# Mutating a minibinder against the protocatechuate 4,5-dioxygenase beta chain

Target, from the Burkholderiales protocatechuate 4,5-dioxygenase beta chain: MSASRRPPVELHRLISELVRNPELVARLREAPDQVHEAFGVPEDQRAQLNADPRKALRDLEVHPNLQFKYLGARGLLKLAPATISPFLEKRGPDNGSDC

Starting minibinder, 81 residues in four helices: SNLSPEEERQIGIILLKRILRNLRKREEEYKKKIIEDLEILYKIFAPPKEAREMFELAKENLKEDPDYLERWIEEQLKALE

Co-folded model of the target and the binder:
């Protein structure tokens, strides 16, 4: 049987604090696992977050609104020009125009 | 492509400013326009594998906490300008 069915109560509390605490956001960006541990997030949930935070939030069934806030606080929702350039070369094979 | 990285950046600034203007009105009639612009923003400026998920999360944040989304949009705009 899977042991990973515990609701992410501690993670939810952390996210609630992130909304109102810019210093906590800075600490989360610098050392995410230290912040998770300080809030008492269980080690199996911390391991999931360390490996793939987007997948972890989905698997832990965190509400989408709170997923947005967590990812935003960690800087994983940033828009950047460097992301744009590789992105565009894969967009346009459909129209068949080479030039 | 037909667009330079600088032209794409300017399109992003235009989209973010339009979203911000409509978001600040806090009126239901502008939500559809905000959602459409968010979809375009993520389709252009997010990695392809993440774009759909990021858009859906932003849509839920608009519904539940538009004040947070407004601050997030302002941060992205400052980063691009």
């Amino acid at each position: 049987m899977s042991a990973s069915r515990r609701p992410p109560v501690e993670l939810h509390r952390l996210i609630s604090e992130l909304v109102r605490n810019p210093e906590l956001v800075a600490r989360l960006r610098e050392a995410p696992d230290q912040v998770h541990e300080a809030f008492g997030v269980p080690e199996d949930q911390r391991a999931q977050l360390n490996a793939d935070p987007r997948k972890a939030l989905r698997d832990l069934e965190v509400h989408p609104n709170l997923q947005f806030k967590y990812l935003g606080a960690r800087g994983l929702l940033k828009l950047a020009p460097a992301t744009i350039s590789p992105f565009l070369e894969k967009r346009g094979p459909d129209n068949g125009s080479d030039c | 492509s037909n667009l330079s990285p600088e032209e794409e950046r300017q399109i992003g600034i235009i989209l973010l400013k339009r979203i911000l203007r409509n978001l600040r009105k806090r009126e239901e009639e502008y939500k559809k326009k905000i959602i459409e612009d968010l979809e375009i923003l993520y389709k252009i400026f997010a990695p392809p594998k993440e774009a759909r998920e990021m858009f859906e999360l932003a849509k839920e944040n608009l519904k539940e906490d538009p004040d947070y989304l407004e601050r997030w949009i302002e941060e992205q705009l400052k980063a691009l300008e």

The site had two parts. Target helices presented the basic R54, R58 and K69 alongside P64, N65 and the aromatic F68, and a target loop added the nonpolar L77, L79 and P81. All structures and binding effects here were computed, not measured. Mutations are always in the binder, and target residues are labelled as such.

## L80F

L80, in helix 4, rested against target P81. Phenylalanine there seemed to enhance predicted affinity. The pose shifted and F80 reached target L79 as well as P81, suggesting that the larger ring covered this nonpolar stretch better. This variant became the working design, the reference for further mutations.

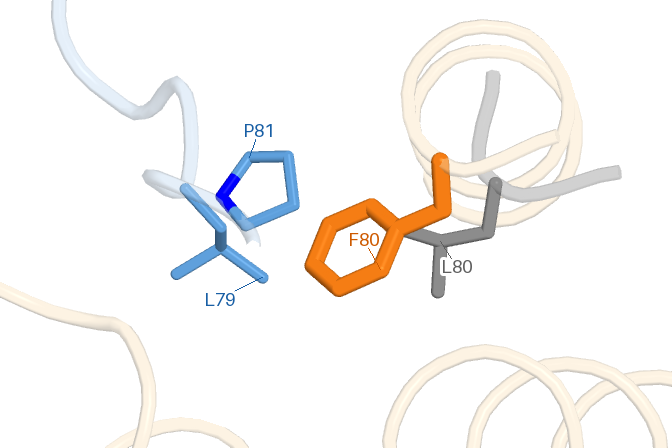
L80F beside target L79 and P81, with the old side chain gray, the new one orange and target residues blue. Here and below, any dashes link polar atoms that lie close in one sampled model; a bond that most other predictions lack is treated as absent in the text.

## M54Y, W72Y and F80L

M54 in helix 3 touched target L77; in helix 4, W72 touched target F68, L77 and L79, and F80 covered target L79 and P81. Once all three were mutated, the modelled interaction stayed about as strong. In a shifted pose, Y54 hydrogen-bonded to target R54 and the L76 backbone, and Y72 to the target L77 backbone, while L80 only grazed target L79. The new bonds may have offset lost packing. Nothing was kept.

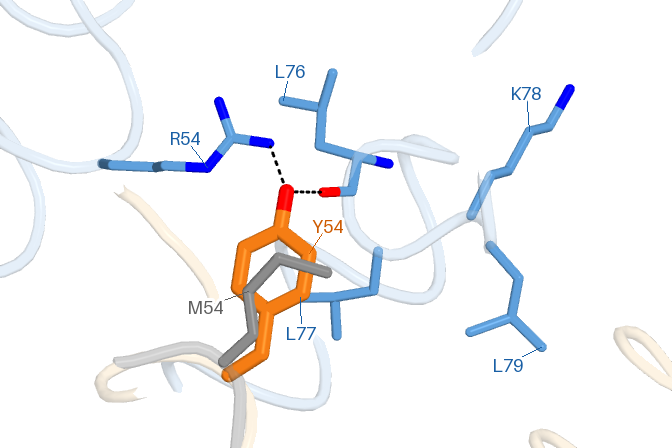
M54Y with target R54 and L76 through L79.

## E60Q

E60, in helix 3, lay against target P64 and N65. The glutamine variant's predicted binding fell far below the working design's, and it could not be placed reliably. Glutamine preserves size but removes charge, so the charge may have mattered, although E60 had shown no salt bridge to the target.

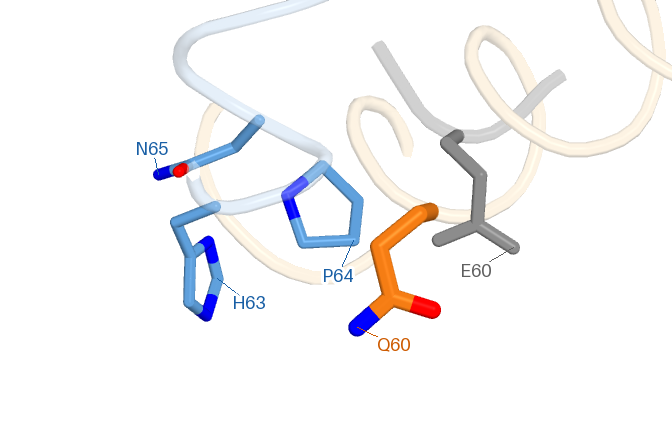
E60Q with target H63, P64 and N65.

## R9G, K43L and I44W

R9 in helix 1 brushed target P81; K43 and I44 in helix 2 had no consistent target contact. With these mutations, the binder was predicted to be a far looser partner, with no dependable pose. The old contacts do not explain this, though glycine might have destabilized its helix or tryptophan crowded its neighbours.

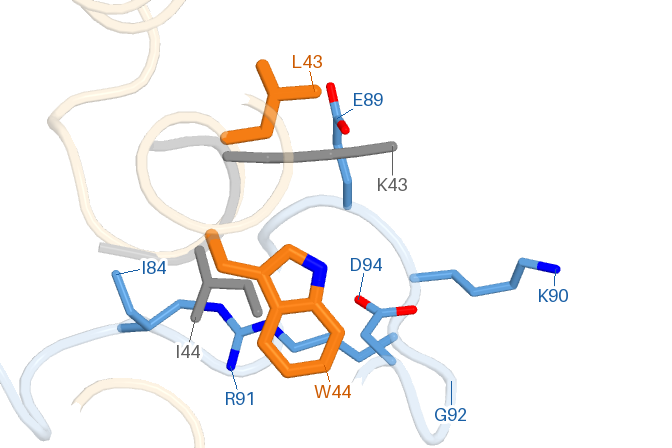
I44W and K43L, overlaid on the earlier pose, with target I84, E89 through G92, and D94.

## A58M

A58, in helix 3, sat against target F68. Methionine loosened the predicted hold. M58 still met the same ring and gained no other partner, suggesting little room for a long side chain.

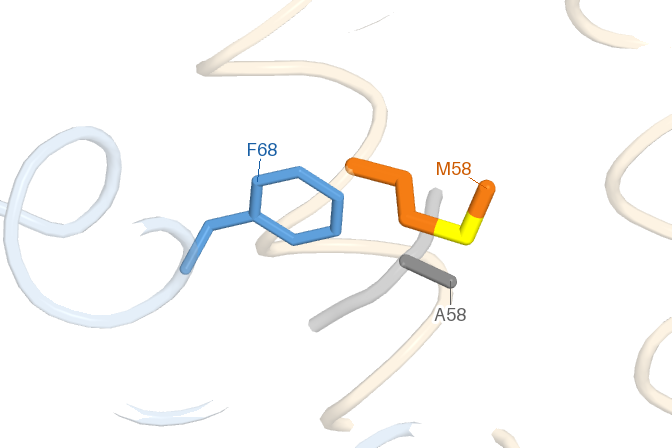
A58M with target F68.

## N61M and D65A

N61 in helix 3 hydrogen-bonded to target N65 and touched F68, while D65 in the following loop formed a salt bridge with target K69. Together the mutations seemed to diminish predicted affinity. M61 lay against target N65, F68 and K69, but the pose moved and both polar links vanished, as did binder Y68's bond to the target K69 backbone. Added packing apparently could not compensate.

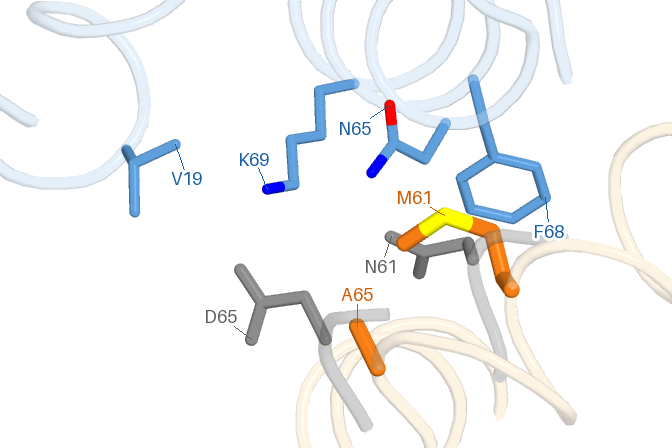
N61M and D65A with target N65, F68 and K69.

## Y42F and E50H

Y42 in helix 2 touched target L79, and loop residue E50 formed a salt bridge with target R54. Once both mutations were introduced, the modelled interaction strengthened greatly. F42 and H50 kept the same partners, without the salt bridge. Dropping a hydroxyl may have suited the nonpolar leucine, but the contacts neither explain so large a gain nor assign it to either mutation. Both entered the working design.

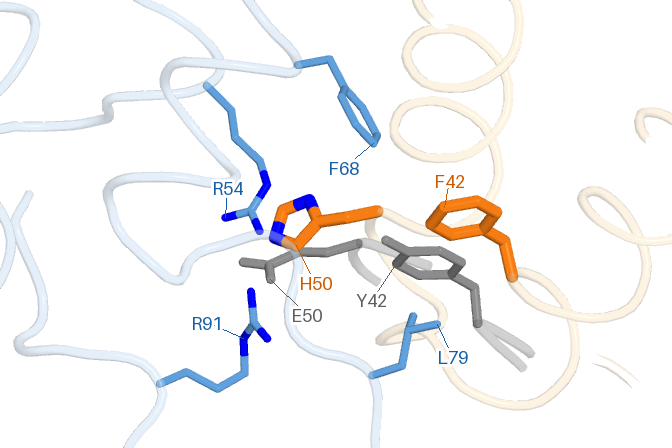
Y42F and E50H with target R54, F68 and L79.

## E28K, N61A and Q76V

E28 in helix 2 had no regular target partner, N61 contacted target N65 and F68, and Q76 in helix 4 touched target L79. This variant's predicted binding paralleled the working design's, and it was not adopted. A61 still touched target F68, and V76 target L79. The lost hydrogen bond to target N65 was perhaps dispensable.

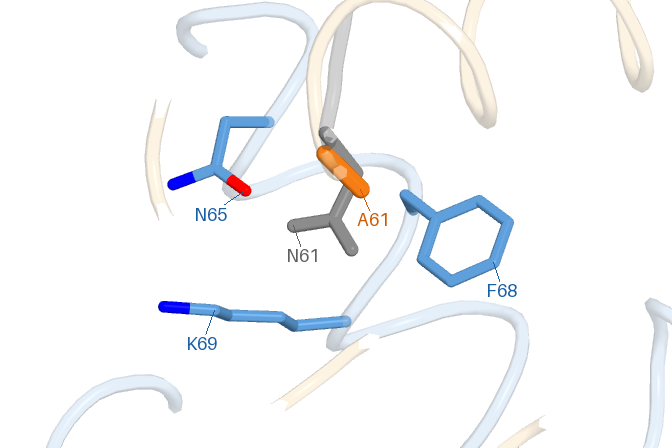
N61A with target N65, F68 and K69.

## F45H, N61I and W72Y

F45 in helix 2 lay along target L79 to P81, with a backbone-to-backbone bond to A80. N61 contacted target N65 and F68, and W72 target F68, L77 and L79. With these mutations, the binder was predicted to be a tighter partner.

H45 added a hydrogen bond to the target A80 backbone, Y72 made one to the target L77 backbone, and I61 spanned target N65, F68 and K69. Binder E8 and R9 gained bonds to target T83 and P81, respectively, while binder A58 and L69 eased off target F68. Satisfying the loop's polar backbone plausibly helped, though no mutation was isolated. All three joined the working design.

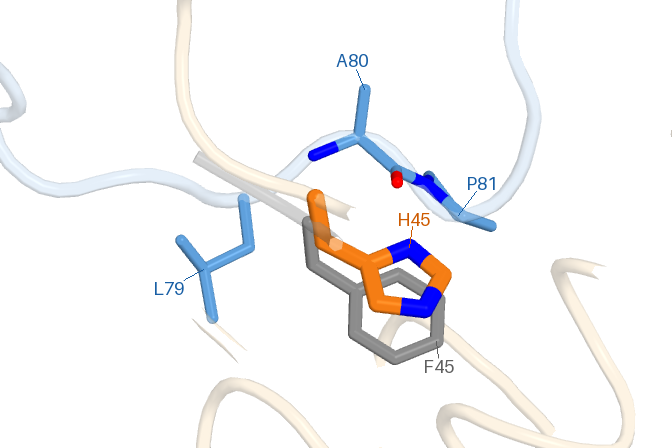
F45H with target L79, A80 and P81.

## L57H, E60T and I61L

Along helix 3, L57 touched target P64, Q67 and F68, E60 target P64, and I61 target N65, F68 and K69. Mutating them left the predicted hold far looser. No trustworthy pose emerged. Burying a polar histidine or losing the charge at position 60 could each have contributed.

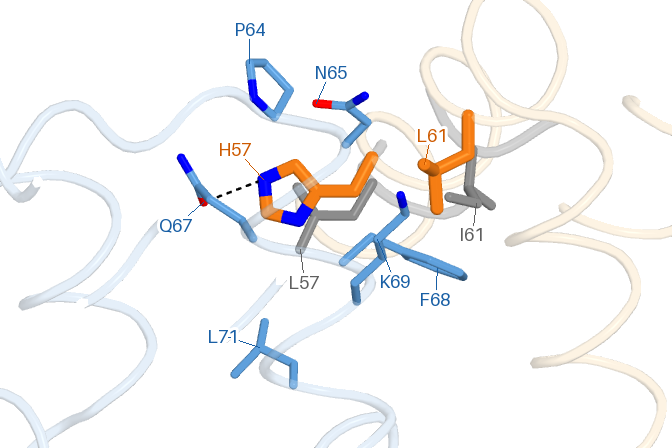
L57H and I61L with target P64, N65, Q67, F68 and K69.

## R9M and I61V

R9 touched target P81 and bonded to it backbone to backbone; I61 spanned target N65, F68 and K69. The mutations seemed to leave predicted affinity intact. M9 preserved both contacts, as suits a bond that needs no particular side chain. V61 lost target K69, while binder A58 regained target F68, perhaps compensating. Neither mutation was retained.

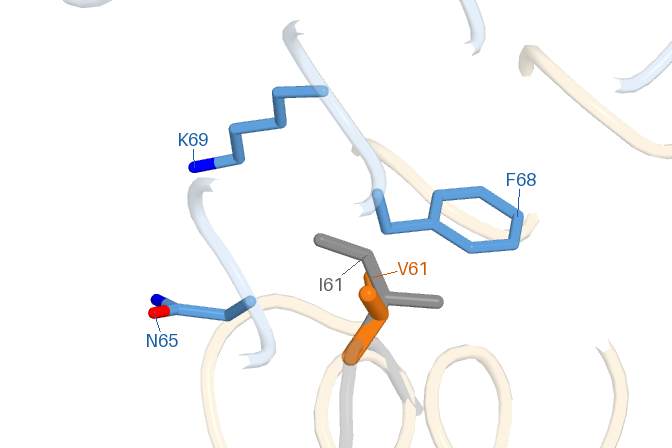
I61V with target N65, F68 and K69.

## A46S, Y72F and Q76E

Loop residue A46 grazed target L79, while Y72 and Q76 hydrogen-bonded to the backbone of target L77 and L79, respectively. Once they were mutated, the modelled interaction weakened. S46 and E76 kept the old contacts, but F72 lacked the hydroxyl for its bond. The pose also shifted, and binder E8 lost a bond to target T83. Either loss may have contributed.

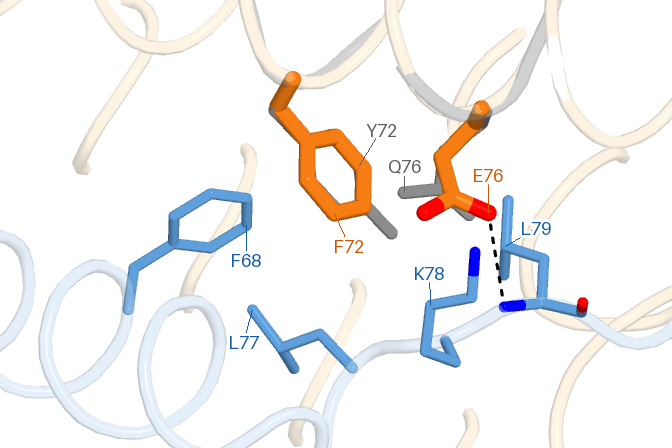
Y72F and Q76E with target F68 and L77 through L79, the old binder overlaid on the new pose.

## E8Y

E8, in helix 1, hydrogen-bonded to the side chain and backbone of target T83. The tyrosine variant's predicted binding roughly matched the working design's, and it was set aside. Y8 still touched target T83, but those bonds disappeared, along with binder R9's bond to target P81. These peripheral bonds probably contributed little.

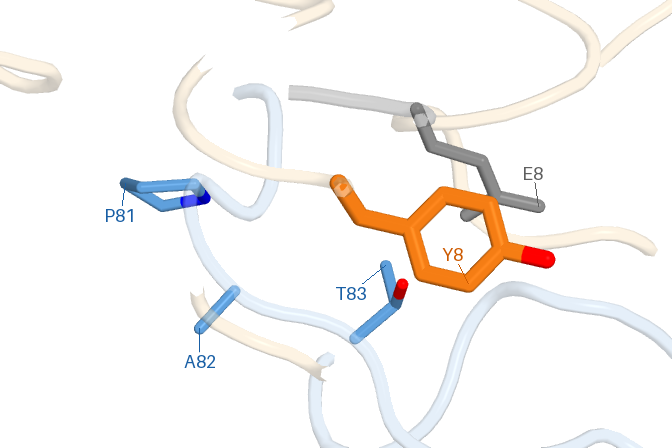
E8Y with target P81, A82 and T83.

## A58I

A58 now only skimmed target F68. With isoleucine there, the binder was predicted to be a much looser partner. I58 pressed on that ring, and helix 1 lost its bonds to target P81 and T83. E8Y had shed those bonds harmlessly, so crowding by the branched side chain seemed the likelier cause, consistent with A58M.

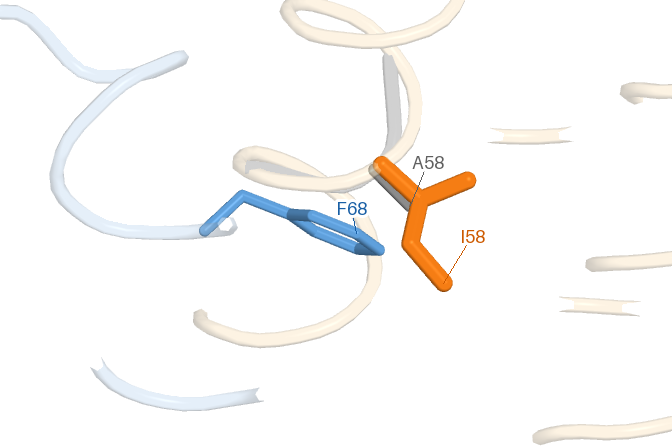
A58I with target F68.

## M54H and Y68D

M54 touched target L77; Y68 in helix 4 lay against target F68 and K69 and bonded to the latter's backbone. The mutations made the predicted hold far looser. In a shifted pose, H54 still met target L77, but D68 scarcely reached target K69. Losing the aromatic ring was a likely cost that an opposite charge near lysine did not repay, though H54 may have shared the blame.

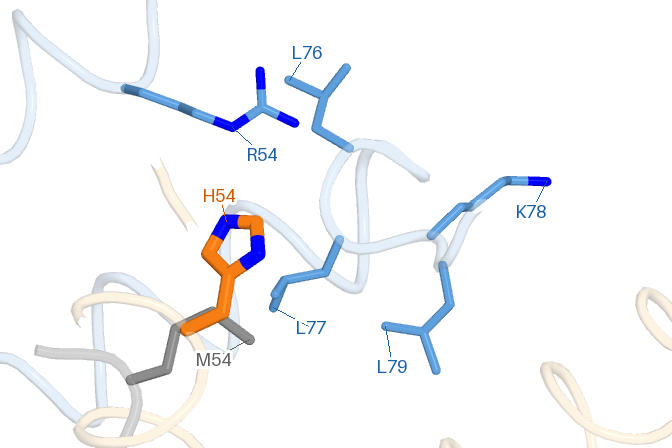
M54H with target R54 and L76 through L79.

## R9E, I61M and L69A

R9 contacted target P81, I61 spanned target N65, F68 and K69, and L69 in helix 4 grazed target F68. These mutations seemed to diminish predicted affinity sharply. E9 and A69 made no lasting contact, and M61 lost target K69. As the pose moved, binder H45 lost its bonds to target A80, and binder F80 left target L79. A disturbed grip on the loop may explain the drop.

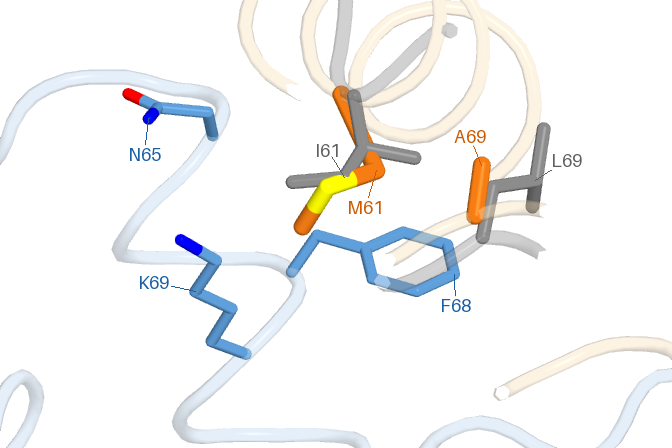
I61M and L69A with target N65, F68 and K69.

## E8Y, Y72F and F80A

E8 bonded to target T83, Y72 bonded to the target L77 backbone, and F80 covered target L79 through P81. Once all three were mutated, the modelled interaction weakened greatly. The pose shifted, binder Y8 and A80 disengaged, and F72 lost the hydrogen bond while reaching target L79. Since E8Y alone had been tolerated, the other two were the likelier causes.

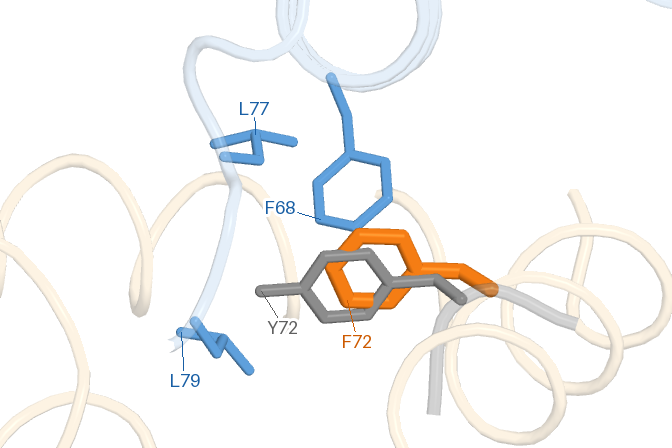
Y72F with target F68, L77 and L79.

## A46L, E60D and E64D

A46 brushed target L79, while E60 and E64 in helix 3 touched target P64 and N65, respectively. This variant's predicted binding fell far short of the working design's. L46 settled against target L79 and both aspartates kept their partners, while helix 1 lost its bonds to target P81 and T83. Added bulk or shorter acids may have strained the fit, but the contacts leave the size of the drop unexplained.

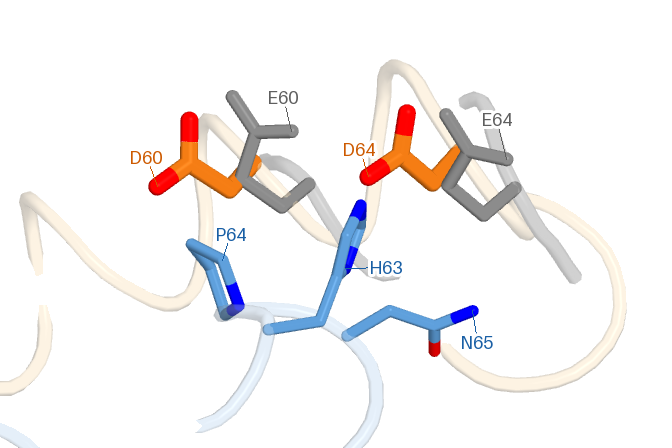
E60D and E64D with target H63, P64 and N65.

## The final design and what the target wants

The best design overall carried Y42F, F45H, E50H, N61I, W72Y and L80F, and was predicted to bind far better than the start, with a confidently modelled interface.

Final sequence: SNLSPEEERQIGIILLKRILRNLRKREEEYKKKIIEDLEILFKIHAPPKHAREMFELAKEILKEDPDYLERYIEEQLKAFE

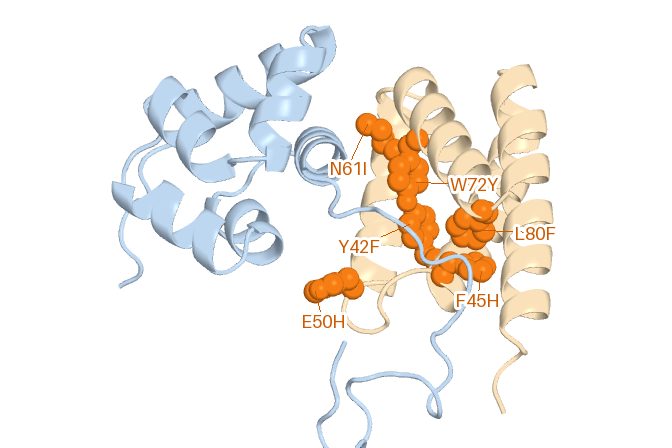
The final complex, with the target pale blue, the binder pale orange and side chains that differ from the start as orange spheres.

Along the target's L77 to P81 loop, the predictions favored nonpolar cover from binder L41, F42, M54 and F80, combined with side chains that hydrogen-bond to backbone: H45, Y72 and Q76. Among the retained mutations, only L80F was tested alone.

Around target F68, they favored binder L57, a branched isoleucine or valine at 61, aromatic Y68 and a small alanine at 58. The preferred design also kept glutamate at 60, placed H50 against target R54, and paired binder E53 and D65 with target R58 and K69. Binder positions 8 and 9 tolerated tyrosine and methionine, respectively.

The predictions argued most directly against bulk at binder position 58 and glutamine at 60. On the weaker evidence of combined mutations, they also disfavored a polar residue at 57, or removing the acid at 65, the hydroxyl at 72 or the ring at 68, or shrinking 80 to alanine.